The target was a DUF1934 domain-containing protein from Kandleria.

Target sequence: MRKKIYYKSLFDYGGQKDKIEYIELGTYIKEEEHQIRMSTKDGEMRIFYDDENVRLMHNQSMLRFKKGERILNHYKTVQGEIPLVSEVESLNHTKDTLRFIYHLYQGEAHVARVFLYVRMQEPGVYA

Starting binder sequence: MSEEDLSPEEREKRRRKRRRIAREVLERSGPKTPSDALRALLEEFRSRKMPLPLMVLHELIEFIFEYFEAQQ

A model of the two together, with the target as the first chain:
């Protein structure tokens, strides 16, 4: 199903905040899990989620999350992989929004707290 | 100002600066593992208050592996 997707991410590390925003036409699919897919000038992004799990994909890289668990990710690049631990702070969604706050760690060292907000609406409403 | 608001030229200028700083940090600190390299880069970026959105984090990780491969 095609949607107008408003994507906002706030990446907080060491008290420095960095914001990324996209407004793109994309797709939303709801089967056993929700899927948001959008193309941006920084590549293709896909978000898979349900009440407890999230997979964030950017191009071919992936981060996995599960509520109540720290997940070890072998974060892959073309040239190799590095271990990053993910942790869910909050995960809430409605029929047309996703609010997801998570942490990344390198071993025991905190890397960042990330706020992710996605809002979806019918593409013909604005045109 | 976030990355998506920049012209292509300005984004490339920031990319070149990040890669230059990353090389200097790795040469100075002499990390033995990719994990140690990432730690050193993150500390330097925090110290300099440089933006570190996820796509920049990804870029730094790729640079680390490029750097170690070049040392072979």
């Amino acid at each position: 199903m095609r949607k107008k997707i408003y994507y906002k991410s706030l990446f907080d590390y060491g008290g420095q905040k960095d914001k990324i925003e996209y407004i793109e036409l994309g797709t939303y699919i709801k089967e056993e899990e929700h899927q948001i897919r959008m193309s941006t000038k920084d590549g293709e992004m896909r978000i898979f989620y349900d009440d407890e799990n999230v997979r964030l994909m950017h191009n071919q890289s992936m981060l996995r999350f599960k509520k109540g668990e720290r997940i070890l990710n072998h974060y892959k690049t073309v040239q190799g992989e590095i271990p990053l631990v993910s942790e869910v702070e909050s995960l809430n969604h409605t029929k047309d929004t996703l609010r997801f706050i998570y942490h990344l760690y390198q071993g025991e060292a905190h890397v960042a707290r990330v706020f992710l907000y996605v809002r979806m609406q019918e593409p013909g409403v604005y045109a | 100002m976030s990355e998506e608001d920049l012209s292509p030229e300005e984004r490339e200028k920031r990319r070149r600066k990040r890669r230059r700083i990353a090389r200097e940090v790795l040469e100075r600190s002499g990390p033995k593992t990719p994990s140690d390299a990432l730690r050193a880069l993150l500390e330097e970026f925090r110290s300099r208050k440089m933006p570190l959105p996820l796509m920049v984090l990804h870029e730094l990780i790729e640079f680390i592996f490029e750097y170690f491969e070049a040392q072979q």

All structures and binding effects described here were computed, and only experiments could confirm them.

The first variant changed the binder's phenylalanine 65 to serine in helix 3, where the ring had rested against the target's Gln79, Gly80 and Glu81. When this swap was introduced, the prediction showed far looser binding. The binder could no longer be placed with confidence, probably because a small polar side chain could not cover that stretch of strand.

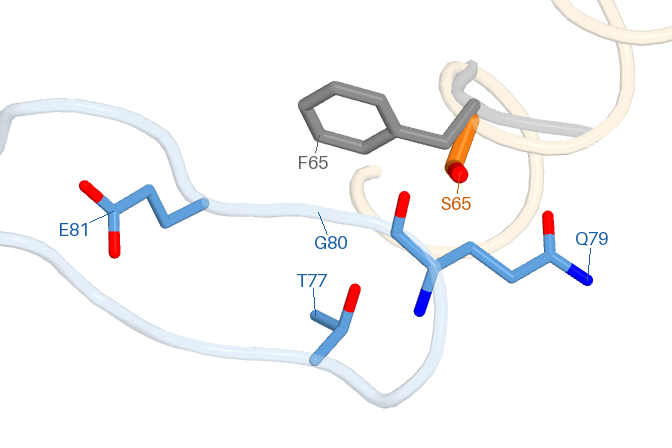
Phenylalanine 65 to serine, laid onto the earlier pose, with the old side chain gray, the new one orange, and target residues including Gln79, Gly80 and Glu81 blue. Only one of the repeated predictions is pictured each time, with dashes for its possible hydrogen bonds; some don't hold up in repeat predictions, and the text doesn't count them.

Swapping proline 53 to serine altered a binder loop residue that touched the target's Ile20. This variant was predicted to be a far better binder than the start, and it became the best design so far. Serine touched the same Ile20, so the contacts did not explain the gain; a more flexible backbone may have helped the loop settle.

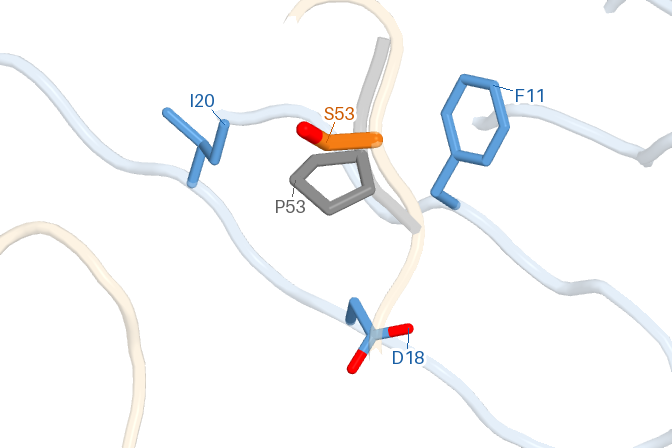
Proline 53 to serine, beside the target's Phe11, Asp18 and Ile20.

In the same loop, leucine 52 to isoleucine reshaped a side chain lying against the target's Phe11 and Tyr13. On this prediction, the swap made binding much weaker. Isoleucine kept both partners, but the binder's Glu4 lost its contacts with the target's Ile20 and Glu21. Branching next to the backbone may have shifted how the binder sat.

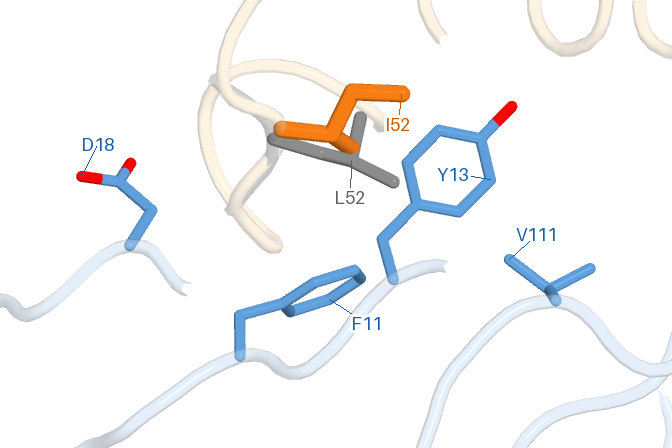
Leucine 52 to isoleucine, near the target's Phe11 and Tyr13.

Isoleucine 61 to tryptophan enlarged a helix 3 residue nestled among the target's Tyr75, Thr77 and Ile82. With this swap, the binder's modelled hold loosened sharply. No reliable arrangement of the complex emerged, suggesting that the double ring was too bulky for the space.

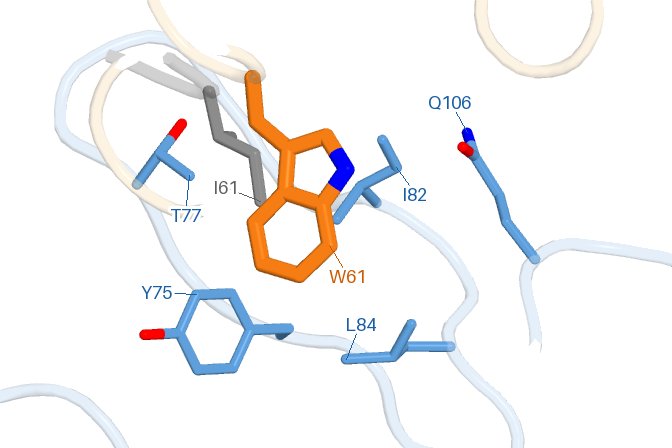
Isoleucine 61 to tryptophan, among the target's Tyr75, Thr77 and Ile82.

In helix 2, arginine 46 to valine shortened a side chain that reached the target's Tyr13 and Gly14. The direction of predicted binding was steeply downward. Valine touched only Tyr13, and the binder's Glu4 and Pro51 lost packing, although its Met50 gained a hydrogen bond. Arginine's reach or charge probably mattered here.

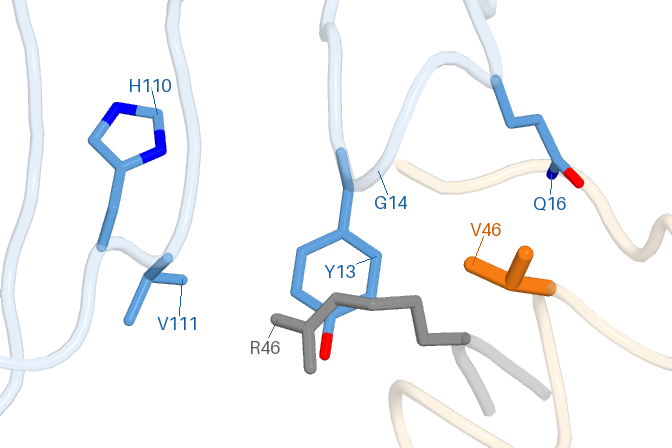
Arginine 46 to valine, with the target's Tyr13, Gly14, His110 and Val111.

Serine 35 to lysine, also in helix 2, replaced a residue whose backbone hydrogen-bonded to the target's Gln106. Introducing it gave looser computed binding. Lysine kept that bond and added packing against Gln106, so the contacts left the decline unexplained.

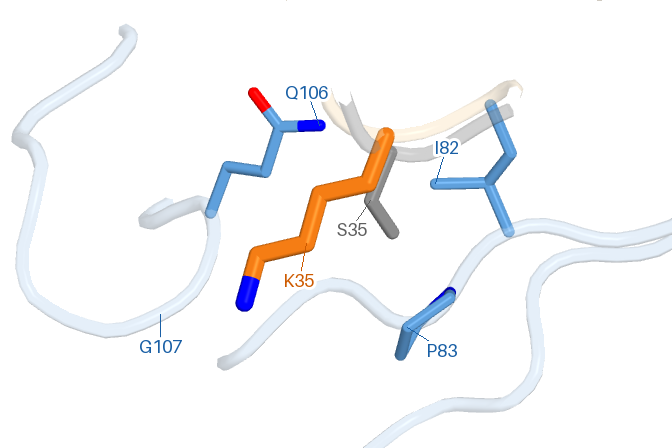
Serine 35 to lysine, near the target's Ile82 and Gln106.

Further along that helix, phenylalanine 45 to valine changed a residue with a backbone hydrogen bond to the target's Tyr13. The variant was predicted to bind about as well as the best design so far, and was not kept. Valine leaned on Tyr13 instead, while the binder gained two backbone hydrogen bonds elsewhere and lost some packing. These shifts may have cancelled out.

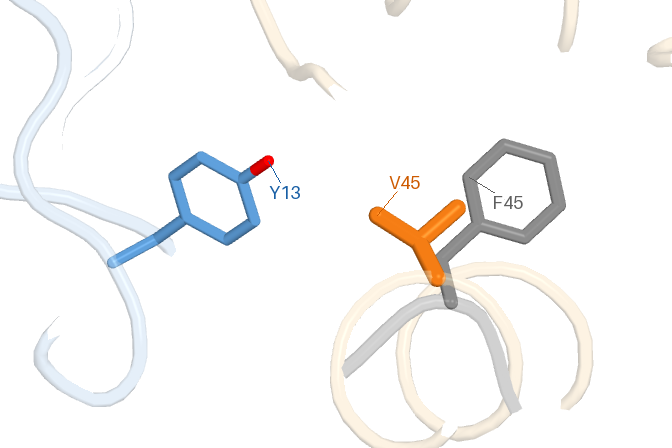
Phenylalanine 45 to valine, beside the target's Tyr13.

Leucine 38 to arginine put a charge where helix 2 met the target's Ile82 and Gln106. With arginine there, the predicted grip slackened greatly. The binder's position became uncertain, plausibly because a long, charged side chain was costly to bury against the nonpolar Ile82.

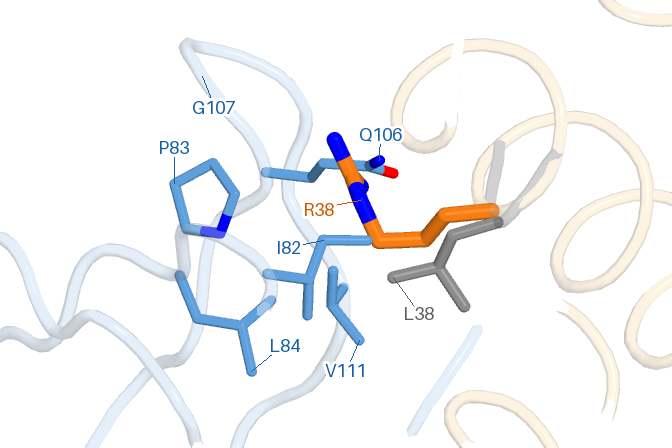
Leucine 38 to arginine, laid onto the earlier pose, with the target's Ile82, Leu84 and Gln106.

Leucine 52 to threonine placed a smaller, polar residue at the loop's contact with the target's Phe11 and Tyr13. By this calculation, binding became far weaker. Threonine still met both rings and added a backbone hydrogen bond to the target's Asp18, but the binder's Glu4 and Pro51 lost packing. Threonine and isoleucine both branch next to the backbone, so leucine's shape seemed to matter beyond its oily character.

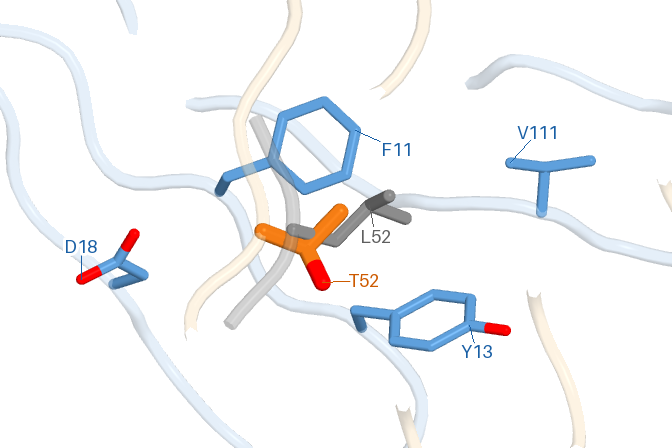
Leucine 52 to threonine, with the target's Phe11, Tyr13 and Asp18.

In helix 3, methionine 55 to leucine replaced a side chain touching the target's Asp42 and His58. This variant was a better predicted binder than the best design so far, and the swap was carried forward with Ser53. Leucine kept Asp42 and traded His58 for the target's Ile20, a nonpolar partner that probably suited its compact hydrocarbon side chain.

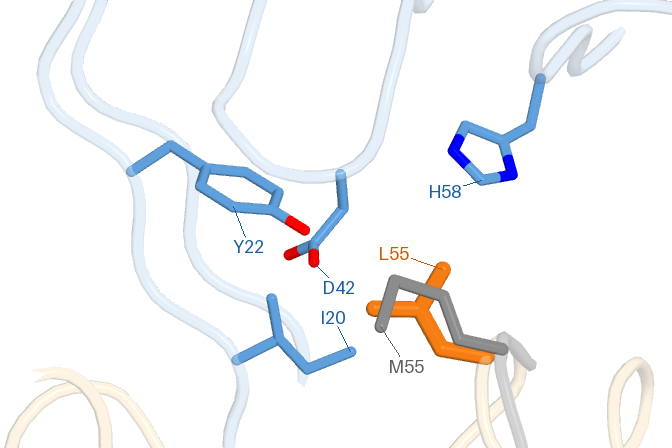
Methionine 55 to leucine, among the target's Ile20, Asp42 and His58.

Arginine 46 to alanine trimmed a side chain that, in this updated design, lay against the target's Tyr13 and hydrogen-bonded to the backbone of Tyr13, His110 and Val111. With alanine, the modelled hold loosened. Packing on Tyr13 remained, but those bonds vanished, as did contacts from the binder's Arg39 and Phe45. New backbone hydrogen bonds from the nearby binder loop apparently could not compensate.

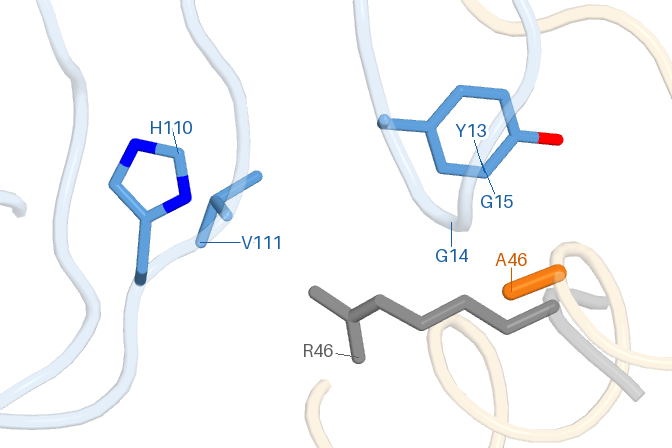
Arginine 46 to alanine, facing the target's Tyr13, His110 and Val111.

Arginine 46 to threonine put a short hydroxyl-bearing residue in place of the same link to the target's backbone. Computed binding moved sharply downward. Threonine touched only the target's Tyr13, seemingly too short to restore the hydrogen bonds. Like valine, it suffered a larger setback than alanine, perhaps because branching next to the backbone also suits a helix poorly.

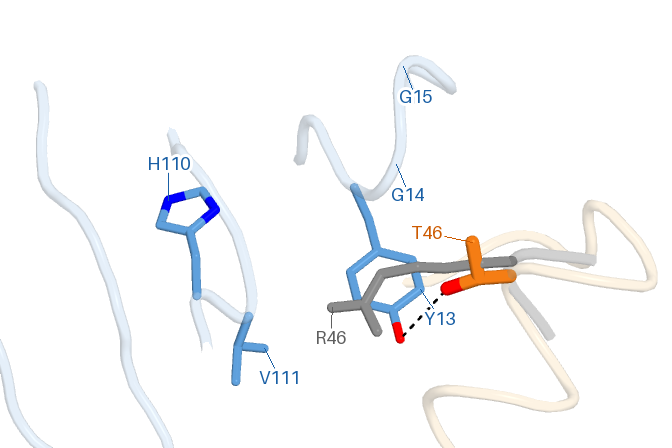
Arginine 46 to threonine, facing the target's Tyr13, His110 and Val111.

Glutamate 4 to threonine changed a residue in the binder's N-terminal loop that had no consistent target contact in the best design so far. Once it was introduced, the prediction showed tighter binding, and the swap was kept. Threonine nestled against the target's Ile20 and Tyr22, hydrogen-bonded to the backbone of Glu21, and used its own backbone to bond with Lys41. A small neutral residue probably sat more easily beside the acidic Glu21, even though the binder's Asp5 now approached that charge.

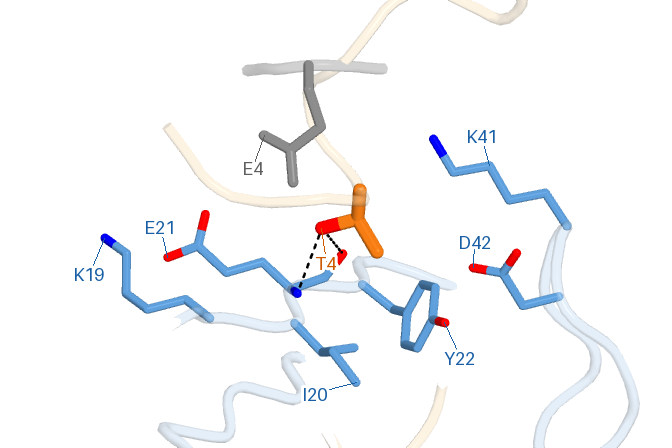
Glutamate 4 to threonine, with the old binder laid onto the new pose, beside the target's Ile20, Glu21, Tyr22 and Lys41.

Leucine 57 to phenylalanine enlarged a helix 3 residue that only grazed the target's Phe11 and Leu104. The variant was modelled as roughly equal in binding to the best design so far, so leucine stayed. The ring reached the target's Phe11, Leu84 and Val111, and other contacts formed, but the binder's Leu54 parted from the target's Leu63, possibly offsetting the gains.

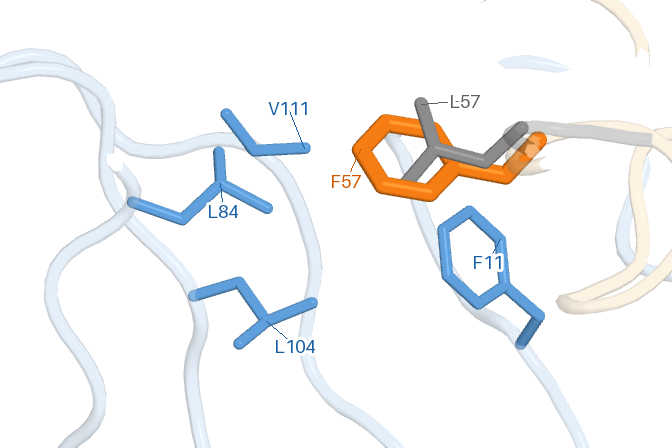
Leucine 57 to phenylalanine, among the target's Phe11, Leu84, Leu104 and Val111.

Serine 53 to proline restored the starting residue where the binder's loop touched the target's Ile20. On this prediction, the reversal made binding weaker. Proline contacted the target's Asp18 as well as Ile20, and the loop gained backbone hydrogen bonds, but the binder's Arg39 and Phe45 each lost a contact. A stiffer loop may have seated helix 2 less well.

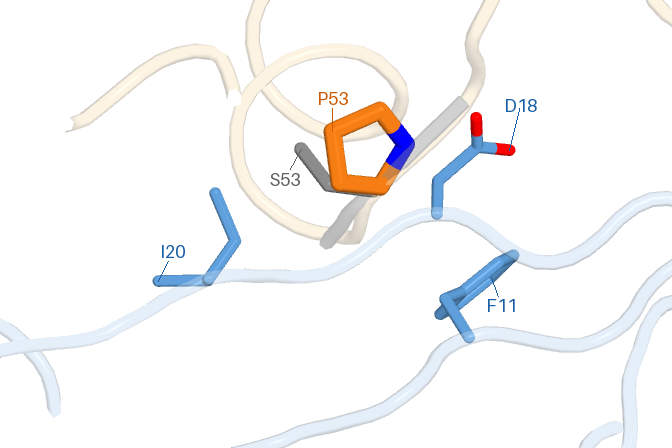
Serine 53 to proline, beside the target's Phe11, Asp18 and Ile20.

Arginine 39 to histidine shortened a helix 2 side chain resting on the target's Gln106. With histidine, the expected hold was essentially unchanged, and the swap was not kept. It only brushed Gln106, and the binder's His58 lost its hydrogen bond to the target's Ser61, suggesting that neither contact was decisive.

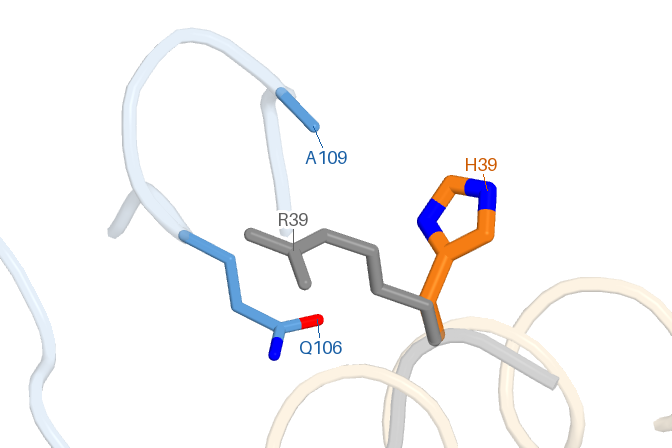
Arginine 39 to histidine, near the target's Gln106 and Ala109.

The best design overall combined proline 53 to serine, methionine 55 to leucine and glutamate 4 to threonine. It was predicted to bind far better than the start, with a confidently modelled interface.

Final binder sequence: MSETDLSPEEREKRRRKRRRIAREVLERSGPKTPSDALRALLEEFRSRKMPLSLLVLHELIEFIFEYFEAQQ

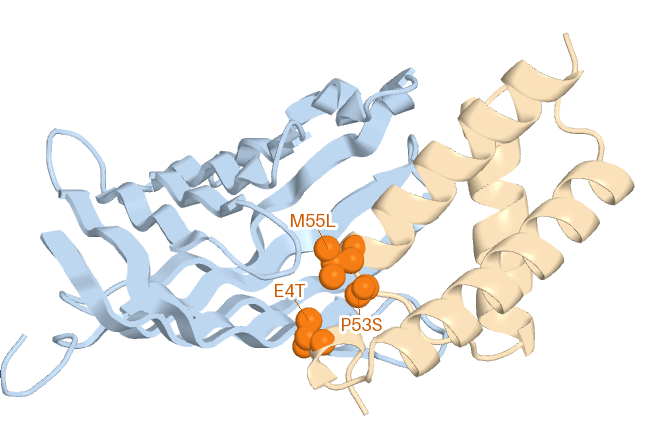
The final complex, with the target pale blue, the binder pale orange, and the changed side chains Thr4, Ser53 and Leu55 as orange spheres.

Against this target, the predictions favored well-fitted nonpolar side chains on two patches. Around the target's Ile82, the binder did best with leucine at 38, isoleucine at 61 and an aromatic ring at 65. Across the target's Phe11, Tyr13 and Ile20, it did best with leucines at 52 and 55, and with serine rather than proline at 53. Polar residues that reached the target's backbone completed the interface: a long arginine at binder position 46 and a small, neutral threonine at 4.

The predictions disfavored arginine at binder position 38, extra bulk at 61, a small polar residue at 65, short side chains at 46, branching next to the backbone at 52, and lysine at 35. Positions 39, 45 and 57 each tolerated the one alternative tried, and added contacts alone did not reliably bring stronger predicted binding.